# Mutating a nanobody against a cytochrome c domain-containing protein

The target, a cytochrome c domain-containing protein: MLLPLAHEKTELIEVVRITDPMRHLSAEDLVGDDVAIWEPTQANQVLTLIKDLPGSELHRCFIPGWGIRAHSATDLLFQVAFCSRCHGARLRGPSVPAAQMGIHSFDPDSPPARELLERFRGSQSG

The starting nanobody, numbered sequentially along its chain: QVQLQESGGGLVQAGGSLRLSCTASGRTSSILSVGWFRQAPGKDREFVAAILIAGGSTDNAGSVKGRFTISRDNAKNTVYLQMNSLKPEDTAVYYCAARLLGGGSLIKDADYWGQGTQVTVSS

Co-folded model of the target and the binder:
């Protein structure tokens, strides 16, 4: 999955378990519980996993369960909401070029997607 | 509810140093980042420096790079701004600001602000 160039400025990832997936039909925010913070080492590993996500065919749904907010030292850069069932990831944020905004396909059964899901699920134990 | 209190301002000669403190109270576990801003009379408020509470990554405005250092002591819920090689142009009211998890997107739109502390640098 292609990330915006601004992802290189990421210093922290805020992890969200999405509790109101229908709010993702609006442009505004990830709605859910903030369950973890990933610091630069973990954040960079997760960004690499996201970049390694292979494409797939999008389904005609979007009911995301997990999301991330990526931050520089000062500002929110971008956010991603993941729908494994729908094979889609919605990319938004103040540092995302308009051409990159929207839902991108990914293969949820690929090795990087399985590892990403394990990291999401592991963030709830803390 | 987060409350921020600045301290450490005062009068100093050019070339001198000061350390500002910003102490947070209330629901401090929700704080994502703390920043310093300053406002001189008749000028717009400008960004000085910011720090992420988790991890400690920092960013400084170009005008203060190499002279000012932002740091944190999470056990005391305090962020410091060490100001060295002070110039008369650094004279301003300095404000700390806190951006919360799930809050505003930009440090300039932070959720909570202190009341400010005066720094005066004489020639």

Every structure and binding effect described here was predicted by computation, not measured.

## Step 1: S33N, I51L, I107W

These mutations gave a large predicted loss and were dropped. The binder's Ile107 had packed against target Thr74 and made backbone hydrogen bonds to Thr74 and Asp75, while Ser33 and Ile51 only grazed target Ala73. The mutant could not be placed reliably. Tryptophan may have been too bulky, but its effect was not isolated.

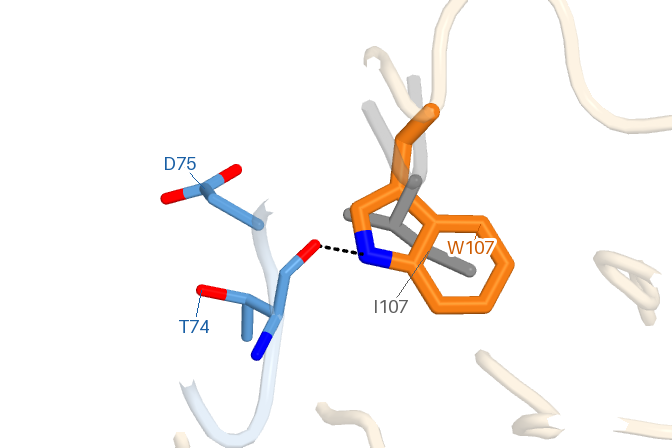
I107W beside target Thr74 and Asp75, with the old side chain gray, the new one orange and target residues blue. Each close-up shows one of several predicted models, with close polar atoms joined by dashes; the description keeps to bonds found in a majority of the models.

## Step 2: G102I

Predicted binding was reduced by G102I, so glycine stayed. The backbone of this CDR3 residue had hydrogen-bonded to target Glu14, whereas isoleucine merely brushed target Asp29. Neighboring contacts also rearranged, suggesting that the loop relied on glycine's flexibility.

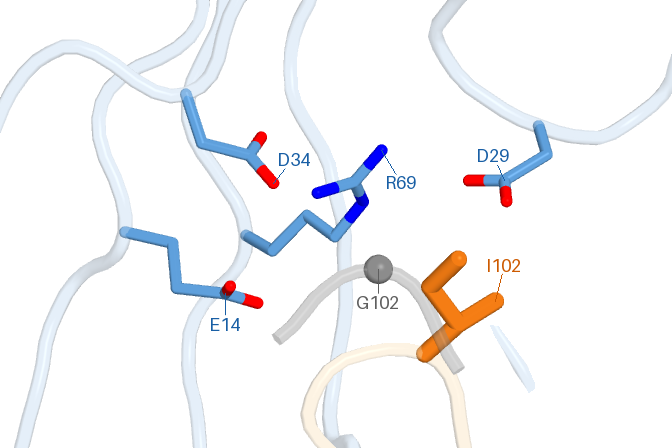
G102I with target Glu14, Asp29, Asp34 and Arg69.

## Step 3: A50V, L52Q, S57T

This CDR2 trio came out far behind in the prediction. Binder Ala50 had rested on target Thr74, Leu52 on target Glu11 and Ala73, and Ser57 had hydrogen-bonded to that same glutamate. No convincing complex emerged, so added branching and lost hydrophobicity both remained possible causes.

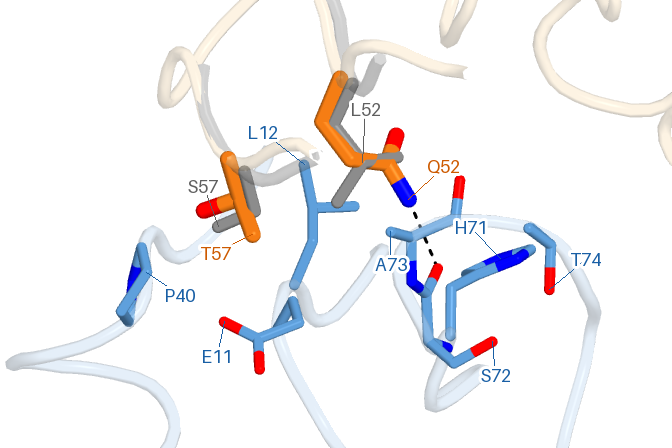
L52Q and S57T near target Glu11, Leu12 and Ala73.

## Step 4: T58Y

T58Y brought a predicted gain and was carried forward. The contacts did not explain it: both side chains at this CDR2 position only skimmed target Ala73, and binder Asp59 lost its packing against target Thr74.

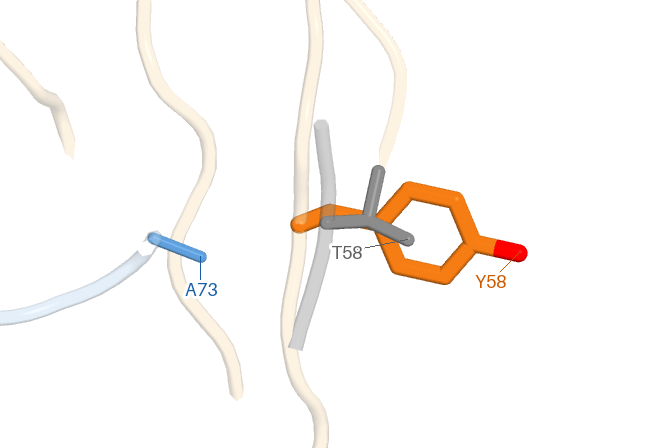
T58Y beside target Ala73.

## Step 5: S57F

With S57F, the nanobody was expected to be a much weaker binder than the best design so far. Serine had hydrogen-bonded to target Glu11 and packed against it. Phenylalanine left no dependable binding geometry, probably because a large ring did not fit beside that carboxylate.

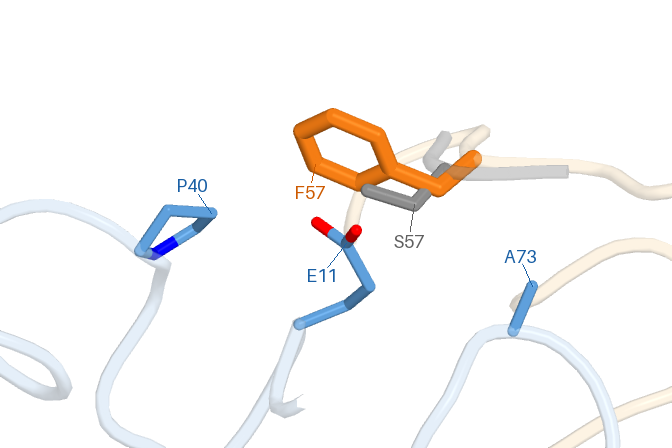
S57F with target Glu11, Pro40 and Ala73.

## Step 6: G55F, S57A, L106V

Predicted binding was essentially unchanged, and the set was not kept. Binder Gly55 had hardly reached target Glu39, but phenylalanine spread across Leu12, Ile37, Trp38 and Glu39. Binder Ala57 still touched target Glu11 without serine's hydrogen bond, and Val106 met target Asp75 as leucine had. Packing was lost between binder Ala54 and target Ile37, and between binder Ile107 and target Thr74, so gains and losses may have canceled.

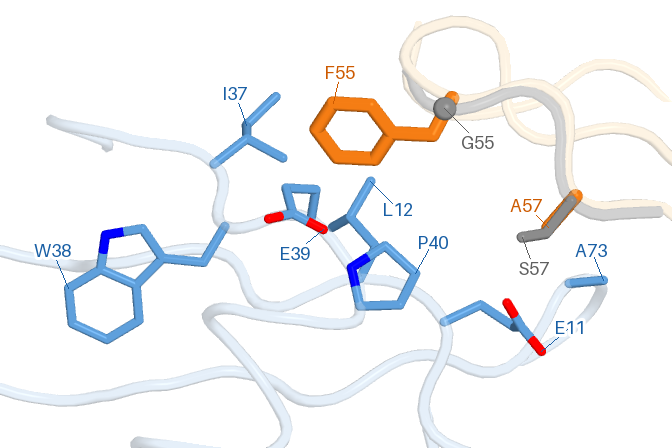
G55F and S57A with target Glu11, Leu12, Ile37, Trp38 and Glu39.

## Step 7: A50I

A50I was expected to reduce affinity sharply and was discarded. The methyl group of this CDR2 alanine had sat against target Thr74. With isoleucine the binder found no credible position, which suggested there was little spare room.

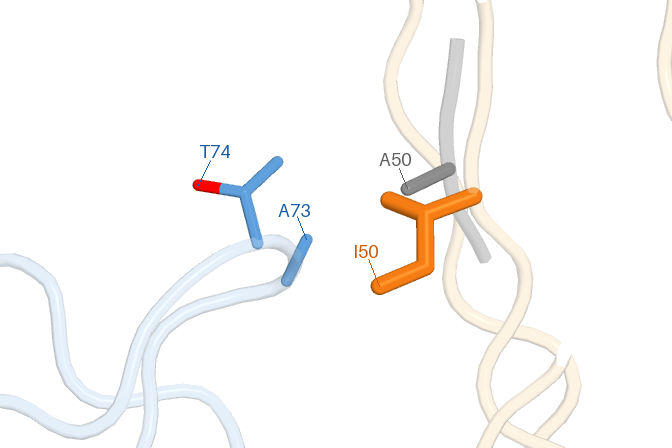
A50I beside target Ala73 and Thr74.

## Step 8: A54V, S105T, I107K

The combination came out behind in the prediction. Binder Val54 extended alanine's contact with target Ile37 to Leu12 and Glu39, but CDR3 loosened. Its Thr105 lost serine's backbone hydrogen bond and packing with target Leu76, Lys107 gave up isoleucine's hold on target Thr74 and Asp75, and Leu106 also left that aspartate. These losses plausibly outweighed the extra CDR2 packing.

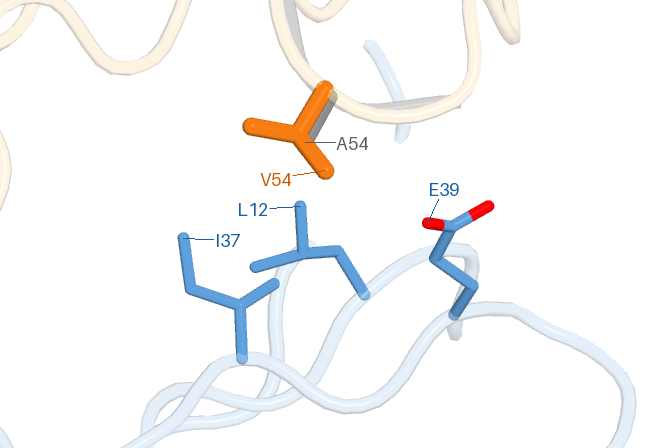
A54V with target Leu12, Ile37 and Glu39.

## Step 9: L32F

A large predicted loss followed L32F. The CDR1 leucine had nestled against target Leu12 and His71, and the mutant gave no trustworthy complex. Since both residues are hydrophobic, the ring's size and flat shape were the likelier problem.

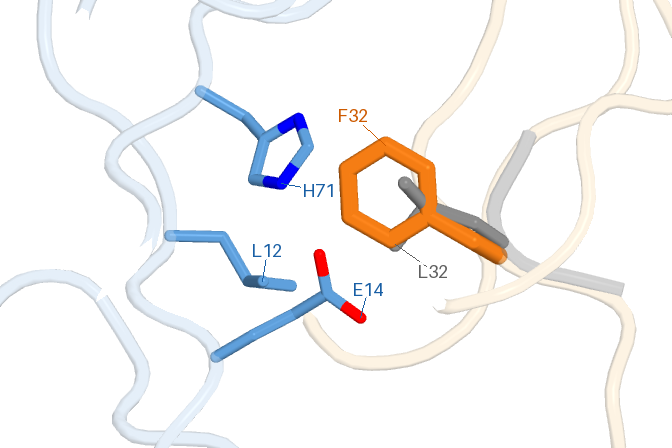
L32F with target Leu12, Glu14 and His71.

## Step 10: G55F, S57A, G103R

Predicted binding was improved, and all three mutations joined T58Y. Binder Phe55 again covered target Leu12, Ile37, Trp38 and Glu39, and Ala57 kept its packing with target Glu11. In CDR3, the light touch of position 103 moved from target Arg69 to Asp29, Gly102 gained a backbone hydrogen bond to target Asp34, and Ser105 lost its grip on target Leu76.

Arginine may have suited these acidic surroundings. However, this design differed from step 6 at both 103 and 106, so G103R could not take sole credit.

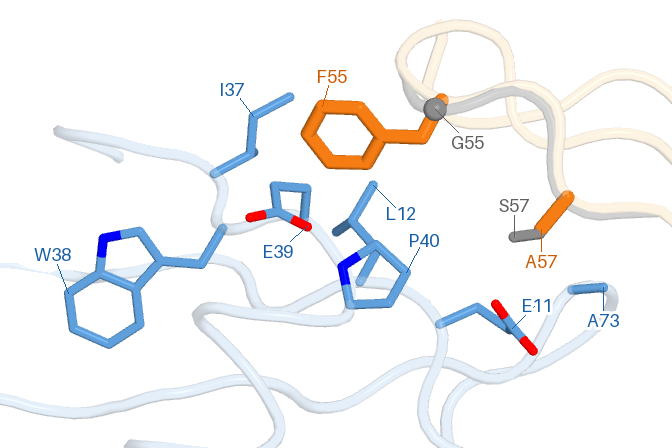
G55F and S57A near target Glu11, Leu12 and Ile37 through Pro40.

## Step 11: A54I, Y58L, R99Y

This variant was expected to be a far weaker binder and was rejected. In CDR3, Arg99 had hydrogen-bonded to target His71 and the Thr74 backbone while lying against Asp75. Binder Ala54 and Tyr58 had little or no contact. Losing the arginine's charge and hydrogen bonds was the obvious suspect, but with three mutations and no reliable bound structure, that remained an inference.

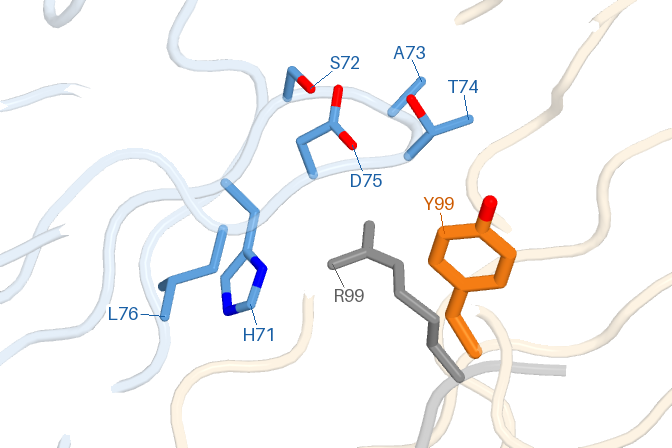
R99Y beside target residues His71 through Leu76.

## Step 12: L106V

On its own, L106V was expected to enhance affinity, and it was kept. The CDR3 leucine had packed against target Asp75 and Pro94, whereas valine met Leu76 and Pro94. Binder Ala57 also gained contact with target Ala73. Trading a charged neighbor for a nonpolar one probably suited this compact hydrophobic side chain.

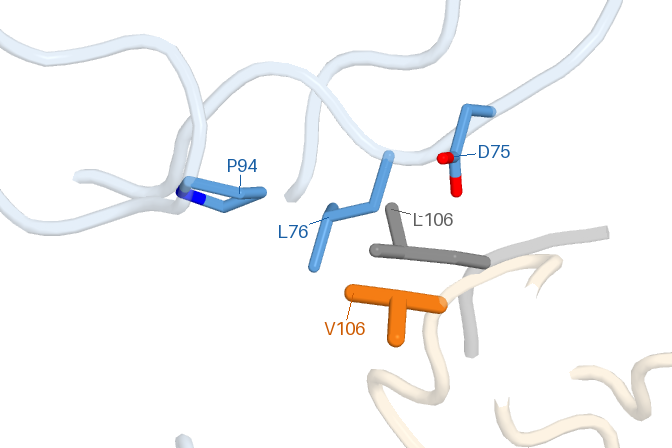
L106V with target Asp75, Leu76 and Pro94.

## Step 13: L52Y

L52Y fell far behind the best design so far in the prediction. Binder Leu52 had fitted among target Glu11, Leu12 and Ala73. The tyrosine variant could not be docked with confidence, perhaps because the longer, rigid side chain overfilled that space.

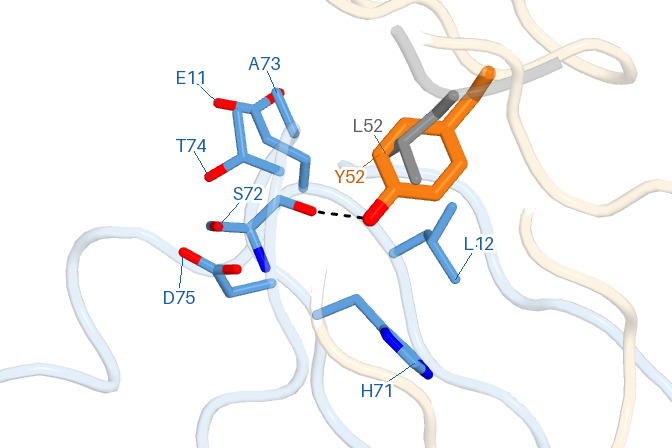
L52Y near target Glu11, Leu12 and Ala73.

## Step 14: G104H

Predicted binding was greatly reduced by G104H. The CDR3 glycine had only grazed target Arg69 and Leu76, while histidine packed against Asp29 and Leu76 and made a backbone hydrogen bond to Asp29. Binder Ile107 gained contact with target Thr74, but Val106 and Ala57 lost theirs with target Leu76 and Ala73, respectively. Histidine may have displaced better packing, though the contacts did not fully explain so large a drop.

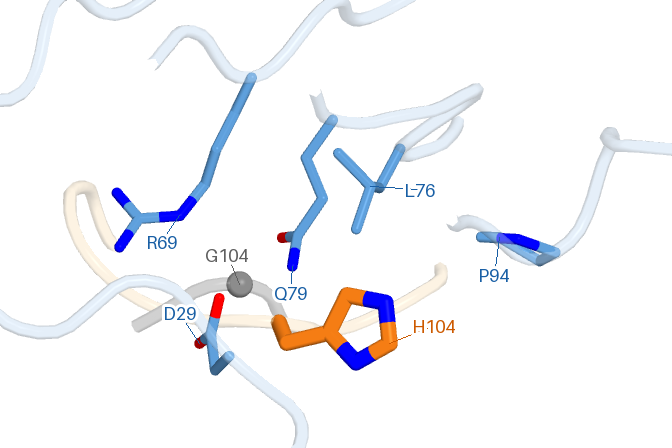
G104H near target Asp29, Arg69 and Leu76.

## Step 15: F55G, A57S, V106L

Reverting these three positions produced a predicted loss. Binder Ser57 recovered its hydrogen bond to target Glu11, and the CDR3 backbone gained bonds to target Arg69 and Leu76. However, Gly55 left the target patch around Ile37 and Trp38 without its ring, and Leu106 shifted from target Leu76 back to Asp75. The nonpolar packing appeared to be worth more than the added hydrogen bonds.

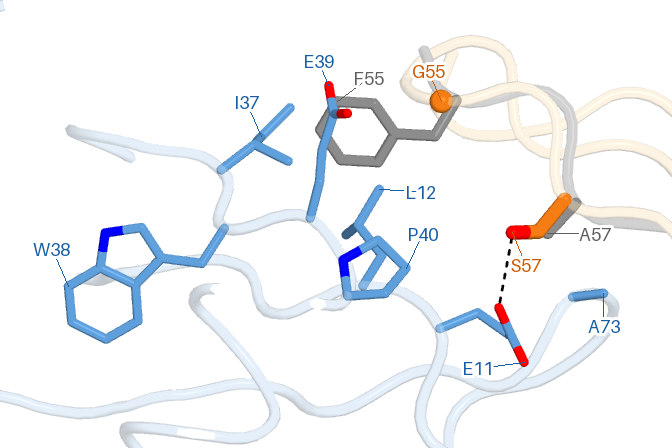
F55G and A57S with target Glu11, Leu12, Ile37, Trp38 and Glu39.

## Step 16: D59H

D59H was expected to reduce affinity substantially. The CDR2 aspartate had only skirted target Ala73 and Thr74. Histidine packed against Thr74, as did binder Ile107, while binder Ala50 lost that contact. Binder Ala57 left target Ala73, and Val106 slid from target Leu76 to Asp75. The ring may have nudged the nanobody out of its closer fit.

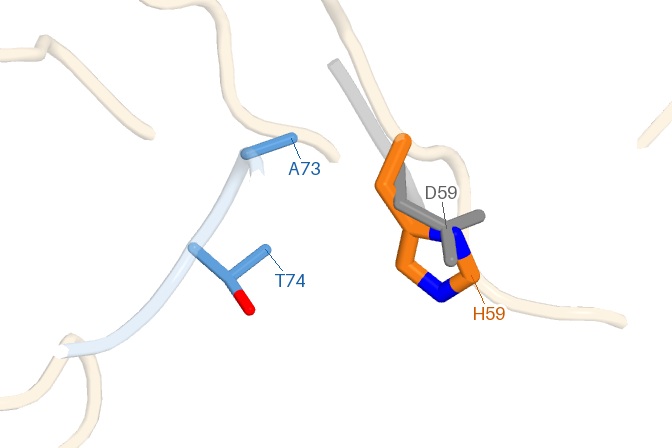
D59H beside target Ala73 and Thr74.

## Step 17: S105Y

The prediction put S105Y behind, so serine stayed. It had lightly touched target Asp75 and Leu76, whereas tyrosine reached Leu76, Gly93 and Pro94. The ring seemed to compete with its CDR3 neighbors: Val106 lost target Leu76, and Ile107 lost its backbone hydrogen bond to target Asp75.

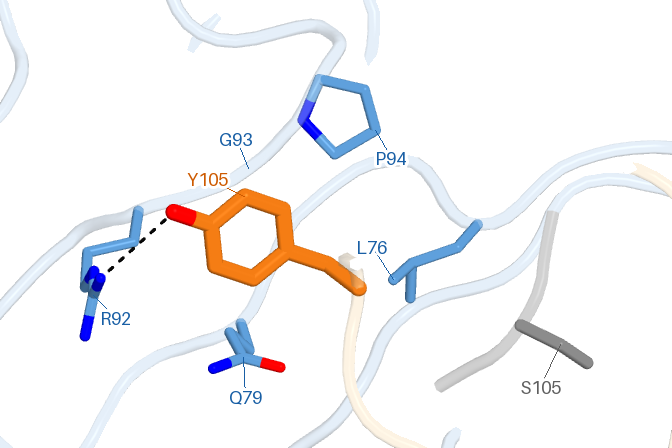
S105Y near target Leu76, Gly93 and Pro94, with the old binder laid onto the new pose.

## Step 18: F55N

F55N gave a predicted loss and was not kept. Asparagine hydrogen-bonded to target Glu39 and the Glu11 backbone, but surrendered phenylalanine's packing against Leu12, Ile37 and Trp38. Covering this largely hydrophobic patch apparently mattered more than polar bonds at its edge.

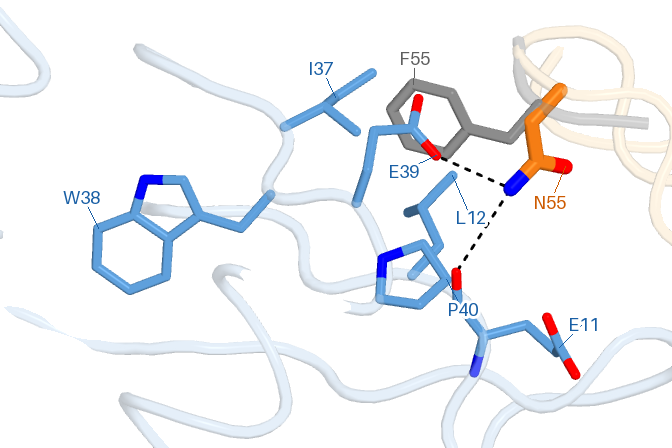
F55N with target Glu11, Leu12, Ile37, Trp38 and Glu39.

## What the predictions favored

The best design came from step 12 and carried G55F, S57A, T58Y, G103R and L106V. It had a confidently modeled interface and was expected to be a much stronger binder than the starting nanobody.

Its sequence: QVQLQESGGGLVQAGGSLRLSCTASGRTSSILSVGWFRQAPGKDREFVAAILIAFGAYDNAGSVKGRFTISRDNAKNTVYLQMNSLKPEDTAVYYCAARLLGRGSVIKDADYWGQGTQVTVSS

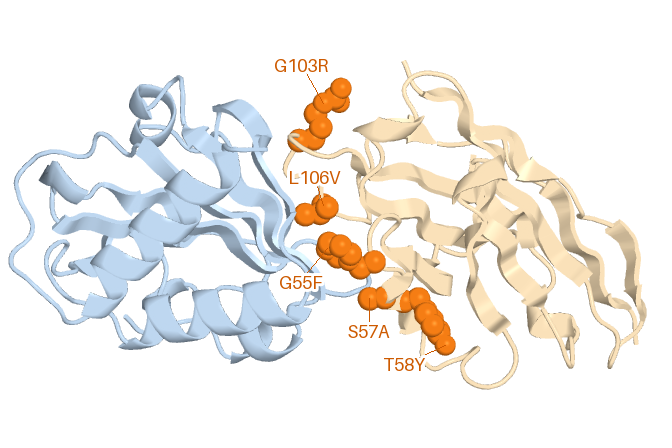
The final complex, with the target pale blue, the binder pale orange and the mutated side chains as orange spheres.

The predictions favored close nonpolar packing: binder Phe55 over target Leu12, Ile37 and Trp38, and a compact Val106 against target Leu76 and Pro94. Binder Leu32 and Leu52 met target Leu12, Phe47 and a small Ala50 met target Thr74, and Leu101 lay on target Glu14 and Ile37. Position 57 suited a small residue beside target Glu11.

The polar anchors lay in CDR3: Arg99 to target His71, the Gly102 backbone to target Glu14 and Asp34, and the Ile107 backbone to target Asp75. Binder Tyr58 and Arg103 belonged to the favored design despite little direct contact.

In the binder, the predictions argued against aromatic rings at 32, 52, 57 and 105, extra bulk at 50, 59, 102 and 104, and trading the ring at 55 for hydrogen bonds.